# Side-chain changes in an antibody Fv modelled against SoxZ

The target was a sulphur oxidation protein SoxZ domain-containing protein from Alphaproteobacteria.

Target sequence: MSTPRIRLPESASEGEEIEIRTLLTHPMITGVSSDDPRDMLTRFEARMNGETVFAYDFANGSAANPTFIFFVRAAAPGEFSFTWTHEDGQSVSAEESVRIS

Starting Fv, numbered sequentially along each chain: VH: DVQLQESGPSLVKPSQTLSLTCSVTGDSISSNVWSWIRKFPGNRLEYMGYVTPSGSAKYNPSLKSRISITRDTSKNQYYLDLNSVTTEDTATYYCANYALDYWGQGTLVTVSA VL: DIVLTQSPATLSVTPGNSVSLSCRASQSLDGFFHWYQQKSHESPRLLIKYTSMRASGIPSRFSGSGSGTDFTLSINSVETEDFGMYFCQQDRQYPLTFGGGTKLEIK

This is the structural model for those sequences.
């Protein structure tokens, strides 16, 4: 689909609350009231250092172009992954790093 | 259903501390991030800073040495303190959630001798 | 800080006509860009988030577009209730900043 857009700081102190913003351009078409084929995401998940820190399960009422704002307490090594999972099993992901001091 | 309301003095003298309260209803202050914004005469908006659920705060660098944003979860309120004010701090002050889609009505604070 | 420059400063329009408001950023925003309306004696109201997504309850006559550093708010068939101030805002980089505003007024 499209490239995810991720905003997070370049660096943080250990234990600092950091803001993460995400945006994925995606139509979220249910196929119920339209001729367009169904095209829906089912889940968003953010992980820091392998551990889930935020997740959202999409529903039929979910709006197009999903966006999220959430805060995470930073911890070393500061490796983040962001995954959007589609109903067909495919996914789009992005990885980011925050320098933790 | 989230509502924010600013309160505090409408007149502050130069060199004093401007202190404002934001009262929040319809949401718990300890579960979200809350902001202060001000609008100067002439329609210039300035984002002042925020306070997080843990009580930590982040400030616009232009105000860093003068500003403090704190909260009281038992009263469901958060606060703005701006030290050493001058007439250039005359503005309408707004409280808002971090996403800036819920705003208080705003309160005009005039700094004058 | 990221500077947002709005133009024109004032825009006079007869109700029923369409208008476009411009906002230019000092650096690329990656879609982290929003529009607000503020009518007299009211608080700012979010109109468009993330460049082109209408906020809840915003009429379809409002639309946003743009990319990189250049952004446009379009209002089709302006209604009398639309007159007031319009501000752009970025949250790509802290601190969050606003444009200087465009006043939309009746011609």

All structures were computed rather than measured, so every effect on binding described here is a prediction.

## The light-chain loops and heavy-chain CDR3

In round 1, heavy-chain Ser54Ala with light-chain Asp91Gly was predicted to bind far worse than the starting design. Heavy-chain Ser54 had hydrogen-bonded to target Glu17 and Arg73, while light-chain Asp91 had formed a salt bridge with target Arg21. Neither replacement could offer these polar interactions, but the variant could not be placed reliably on the target, and the two effects could not be separated.

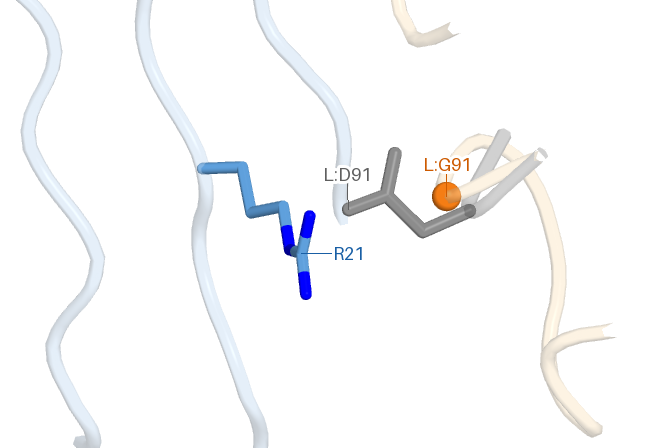
Light-chain Asp91Gly beside target Arg21, with the old side chain in gray, the new one in orange and target residues in blue. Here and below, any dashes link polar atoms that lie close in one sampled model; the text follows the consensus of the predictions, so the two can differ.

Round 2 introduced light-chain Phe32Trp/Arg92Leu, and predicted binding was worse than at the start. Light-chain Phe32 had rested against target Arg5, Arg7 and Arg21, and light-chain Arg92 had made a backbone hydrogen bond to target Arg7. The larger indole may have fitted poorly among the arginines, although the modelled complex was too uncertain to show this.

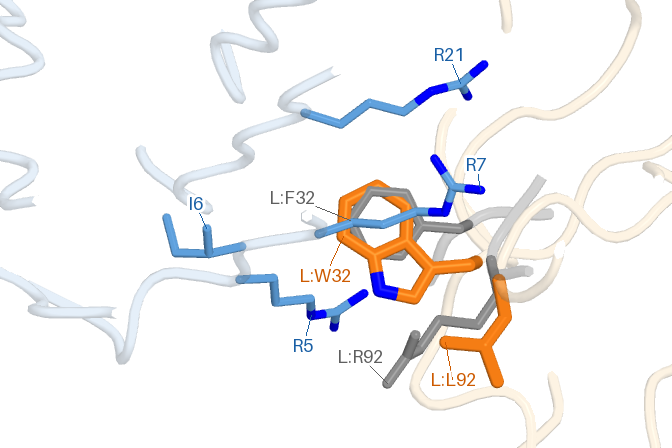
Light-chain Phe32Trp/Arg92Leu with target Arg5, Ile6, Arg7 and Arg21.

Heavy-chain Tyr98His with light-chain Gly31Leu, in round 3, was predicted to bind better and became the current lead. Heavy-chain His98 kept the hydrogen bond to target Glu19 and the contact with target Phe71, giving up target Ile69. Where glycine had made no lasting contact, light-chain Leu31 lay against target Arg5 and Leu23, and neighbouring Asp30 gained a salt bridge to that arginine. Added nonpolar contact and charge pairing could explain the gain, though neither change was tested alone.

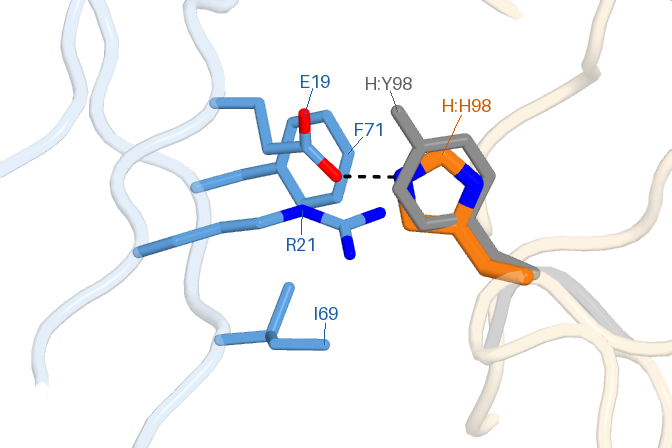
Heavy-chain Tyr98His among target Glu19, Arg21, Ile69 and Phe71.

Round 4 paired heavy-chain His98Asn with light-chain Gln93Asp, a variant predicted to bind worse than the current lead. Heavy-chain Asn98 still hydrogen-bonded to target Glu19 and added a backbone hydrogen bond to target Arg21, but no longer packed against target Glu19 or Phe71. Light-chain position 93 lost only a glancing contact with target Arg7. The ring surface shared by tyrosine and histidine may therefore have mattered alongside the hydrogen bond.

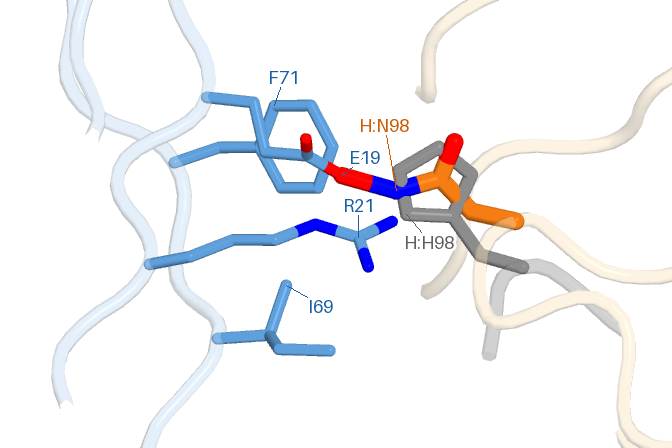
Heavy-chain His98Asn with target Glu19, Arg21, Ile69 and Phe71.

For heavy-chain Ala99Leu with light-chain Asp91Ser, in round 5, the prediction was also worse binding. Heavy-chain Leu99 settled against target Ile69, which alanine had only grazed. Light-chain Ser91 replaced the salt bridge to target Arg21 with a hydrogen bond and lost the backbone bond to target Arg7. Either the lost interactions or the leucine's bulk could have been responsible.

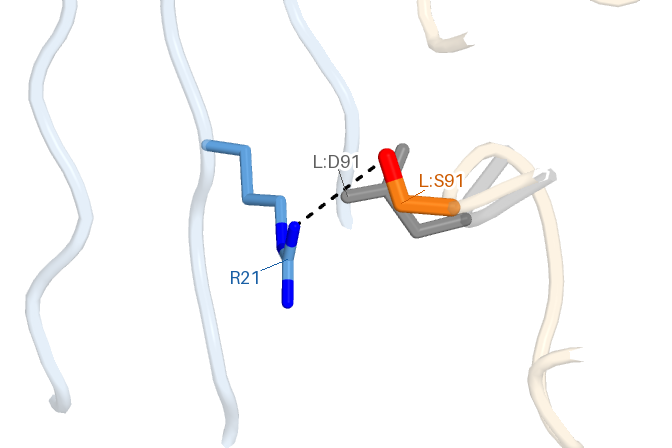
Light-chain Asp91Ser next to target Arg21.

Round 6 combined heavy-chain Ser56Asp with light-chain Met53Leu/Asp91Tyr and was predicted to bind far worse. No dependable binding geometry emerged. In the current lead, heavy-chain Ser56 hydrogen-bonded to target Glu17, light-chain Met53 touched target Asn65 and Thr67, and light-chain Asp91 paired with target Arg21. Repulsion between the new aspartate and the glutamate, or crowding of the arginine by tyrosine, offered possible explanations.

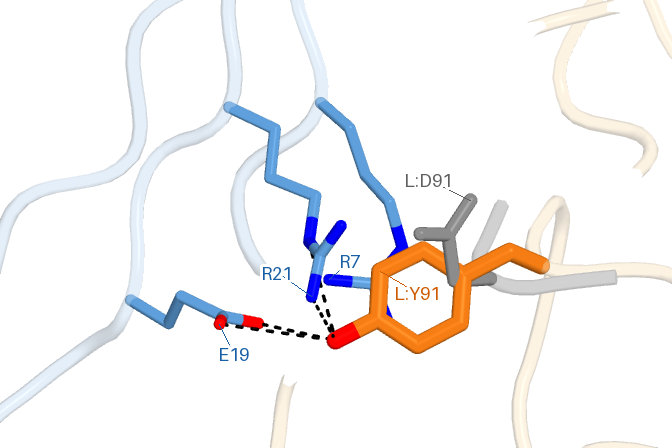
Light-chain Asp91Tyr with target Arg7, Glu19 and Arg21.

## The light chain and the target's arginine cluster

Light-chain Asp91Ser/Arg92Tyr, in round 7, was predicted to bind better and was carried forward. Light-chain Ser91 stayed against target Arg21 without a salt bridge. Light-chain Arg92 had by then scarcely reached target Arg7, whereas Tyr92 packed against it and made both backbone and side-chain hydrogen bonds. Aromatic rings suit arginine's flat, cationic group, and a like charge had also been removed. Since Ser91 had appeared in a poorer variant, tyrosine seemed the likelier contributor, although it was not isolated here.

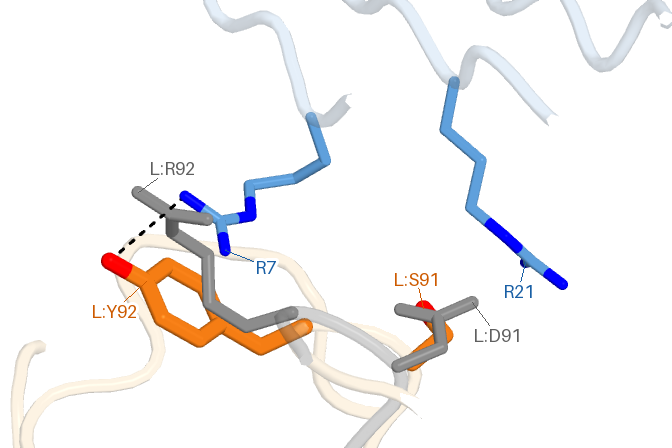
Light-chain Asp91Ser/Arg92Tyr beside target Arg7 and Arg21.

In round 8, heavy-chain Ala57Thr with light-chain Tyr92Phe left predicted binding about the same, and the current lead was retained. Heavy-chain position 57 made no persistent contact in either form, though adjacent Ser56 gained packing against target Glu17. Light-chain Phe92 lost the side-chain hydrogen bond to target Arg7 but preserved the packing and backbone bond, suggesting that the ring mattered more than its hydroxyl.

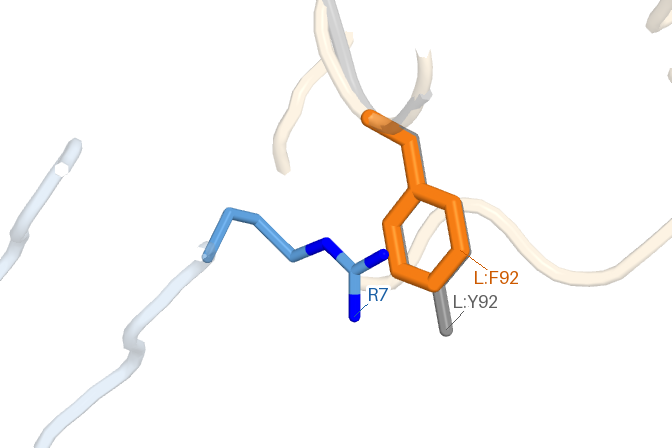
Light-chain Tyr92Phe next to target Arg7.

Round 9 tested light-chain Asp30Asn/Tyr50Trp/Leu96Ile, which was predicted to bind far worse. Light-chain Asn30 made a hydrogen bond to target Arg5 in place of the salt bridge, while light-chain Trp50 covered target Leu23 and Thr67 as tyrosine had. Light-chain Ile96 lost a marginal contact with target Arg21, and light-chain Tyr92 lost a hydrogen bond to target Arg7. The missing charge pair was a plausible cause, but the other changes may have contributed.

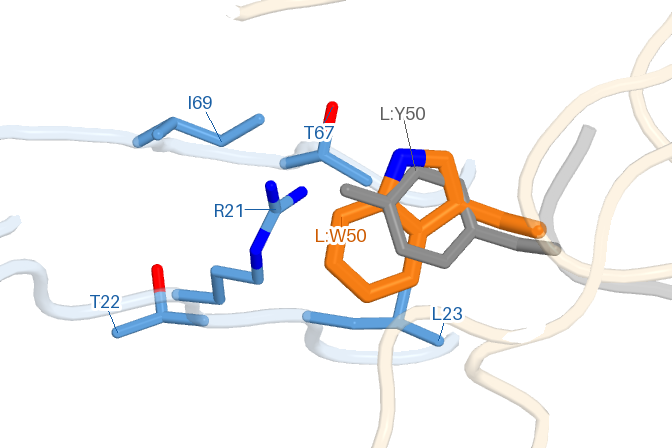
Light-chain Tyr50Trp with target Arg21, Thr22, Leu23, Thr67 and Ile69.

With light-chain Asp30Tyr/Met53His/Leu96Ala, round 10 likewise gave far worse predicted binding. The variant had no trustworthy placement, so only the former contacts could be examined. Light-chain position 30 again lost the charge that had paired with target Arg5, a rigid ring replaced the flexible methionine beside target Asn65 and Thr67, and alanine shortened a side chain near target Arg21. The result was consistent with a preference for an acidic residue opposite target Arg5, without establishing it.

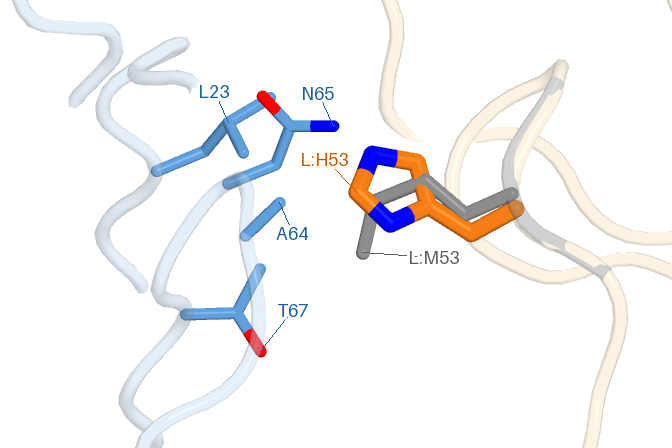
Light-chain Met53His, superimposed on the earlier design's pose, with target Leu23, Ala64, Asn65 and Thr67.

The round 11 variant, light-chain Phe32Tyr/Tyr92Glu, was predicted to bind worse. Light-chain Glu92 exchanged packing against target Arg7 for a salt bridge, and light-chain Tyr32 lost target Arg5 and Ile6. Contacts also shifted elsewhere: light-chain Leu31 left target Leu23 as light-chain Met53 reached it, and heavy-chain His98 packed against target Ile69 instead of Glu19. The new charge pair apparently did not compensate for the disturbed packing.

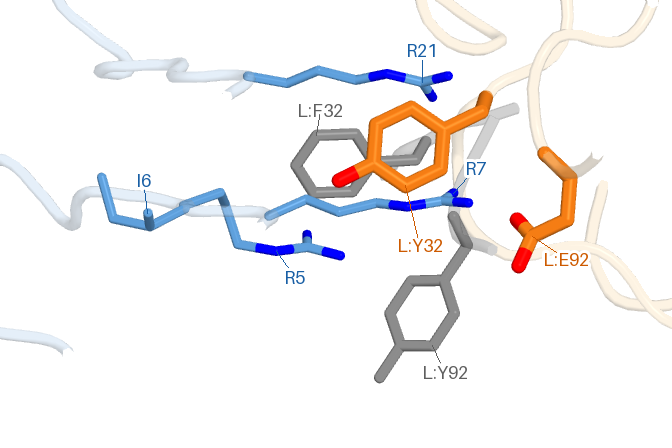
Light-chain Phe32Tyr/Tyr92Glu among target Arg5, Ile6, Arg7 and Arg21.

Round 12 made the single change light-chain Tyr92Asn, and predicted binding worsened. Asparagine still touched and hydrogen-bonded to target Arg7, but the backbone bond disappeared. A new salt bridge from light-chain Asp30 to that arginine did not rescue the design. Together with the tolerance of phenylalanine, this suggested that target Arg7 was best served by a broad aromatic face.

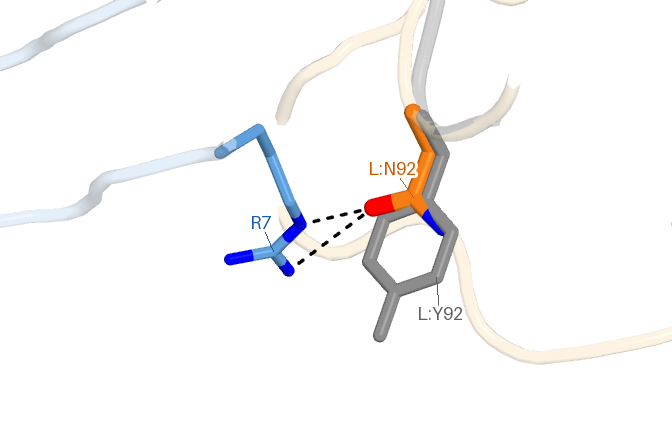
Light-chain Tyr92Asn beside target Arg7.

## The loops around target Glu17, Glu19 and Phe71

Heavy-chain Pro53Ala, alone in round 13, was predicted to bind better and became the current lead. Neither residue made a sustained contact with the target, so the contacts did not explain the gain. Removing proline's backbone constraint may have helped the flanking heavy-chain Thr52 and Ser54 to settle against target Glu17.

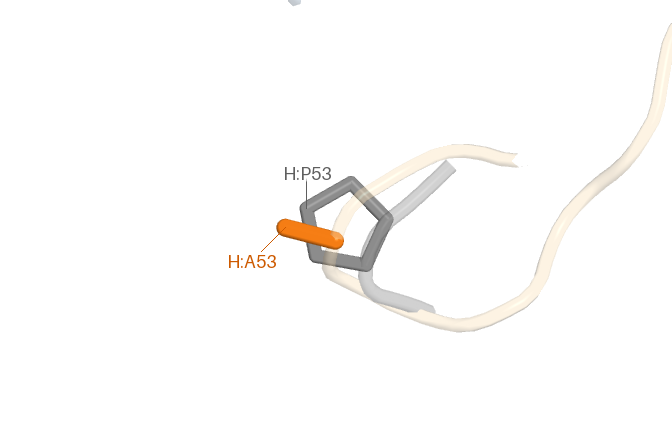
Heavy-chain Pro53Ala, with no target residue near enough to be drawn.

In round 14, heavy-chain Val33Tyr was predicted to bind far worse. Both side chains lay against target Phe71. Elsewhere, heavy-chain Lys58 gained a salt bridge to target Glu16, and light-chain Tyr92 lost a hydrogen bond to target Arg7. That bond had seemed dispensable in round 8, so a more likely explanation was that tyrosine was too large for this site and shifted the wider interface.

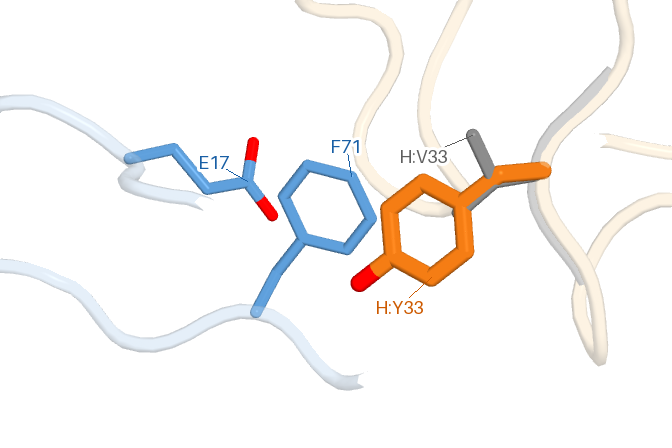
Heavy-chain Val33Tyr with target Glu17 and Phe71.

Round 15 joined heavy-chain Val33Thr to light-chain Phe33Leu/Tyr94Gln; the variant was predicted to bind better, and all three changes were kept. Threonine, close to valine in size, preserved the contact with target Phe71. Light-chain Gln94 hydrogen-bonded to target Glu19, where tyrosine had made no stable contact, while light-chain position 33 remained off the interface. Heavy-chain Lys58 gained packing and a salt bridge with target Glu16 and a hydrogen bond to the backbone of target Glu17, although light-chain Phe32 lost target Ile6 and Arg21. The added polar contacts probably helped, but no single change could be credited.

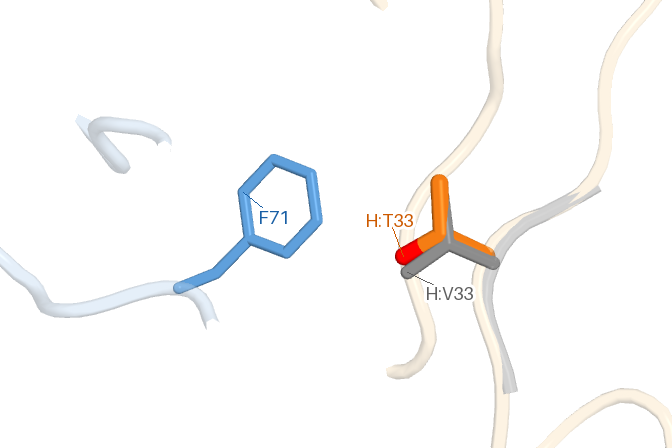
Heavy-chain Val33Thr next to target Phe71.

## The interface as a whole

The round 15 design was the best overall and was predicted to bind far better than the start, with a confidently modelled interface. It carried heavy-chain Val33Thr/Pro53Ala/Tyr98His and light-chain Gly31Leu/Phe33Leu/Asp91Ser/Arg92Tyr/Tyr94Gln.

Final Fv: VH: DVQLQESGPSLVKPSQTLSLTCSVTGDSISSNTWSWIRKFPGNRLEYMGYVTASGSAKYNPSLKSRISITRDTSKNQYYLDLNSVTTEDTATYYCANHALDYWGQGTLVTVSA VL: DIVLTQSPATLSVTPGNSVSLSCRASQSLDLFLHWYQQKSHESPRLLIKYTSMRASGIPSRFSGSGSGTDFTLSINSVETEDFGMYFCQQSYQQPLTFGGGTKLEIK

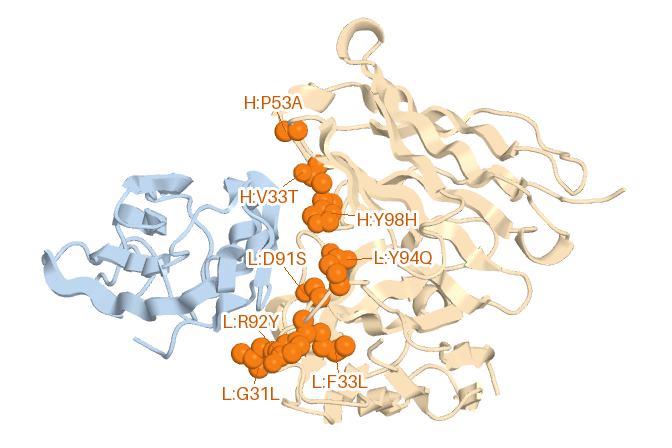
The whole final complex, with the target in pale blue, the binder in pale orange and side chains that differ from the start as orange spheres.

Opposite target Arg5, Arg7 and Arg21, the predictions favored aromatic and nonpolar packing with a well-placed negative charge. In the light chain, this meant tyrosine or phenylalanine at 92, phenylalanine at 32, leucine at 31 and aspartate at 30, with serine sufficient at 91 alongside Tyr92. Light-chain Tyr50 and Met53 covered target Leu23, Asn65 and Thr67.

Along the target's acidic strand, the predictions favored hydrogen-bond donors: heavy-chain Thr52, Ser54 and Ser56 for target Glu17, heavy-chain His98 and light-chain Gln94 for target Glu19, and heavy-chain Lys58 for target Glu16. Target Phe71 was best met by rings at heavy-chain 50 and 98 and a compact side chain at heavy-chain 33, and alanine was preferred to proline at heavy-chain 53.

The clearest things to avoid, on these predictions, were tyrosine at heavy-chain 33 and asparagine at light-chain 92, each tested alone. Combined changes argued more tentatively against removing the charge at light-chain 30, placing glycine or tyrosine at light-chain 91, or replacing the heavy-chain serines that faced target Glu17.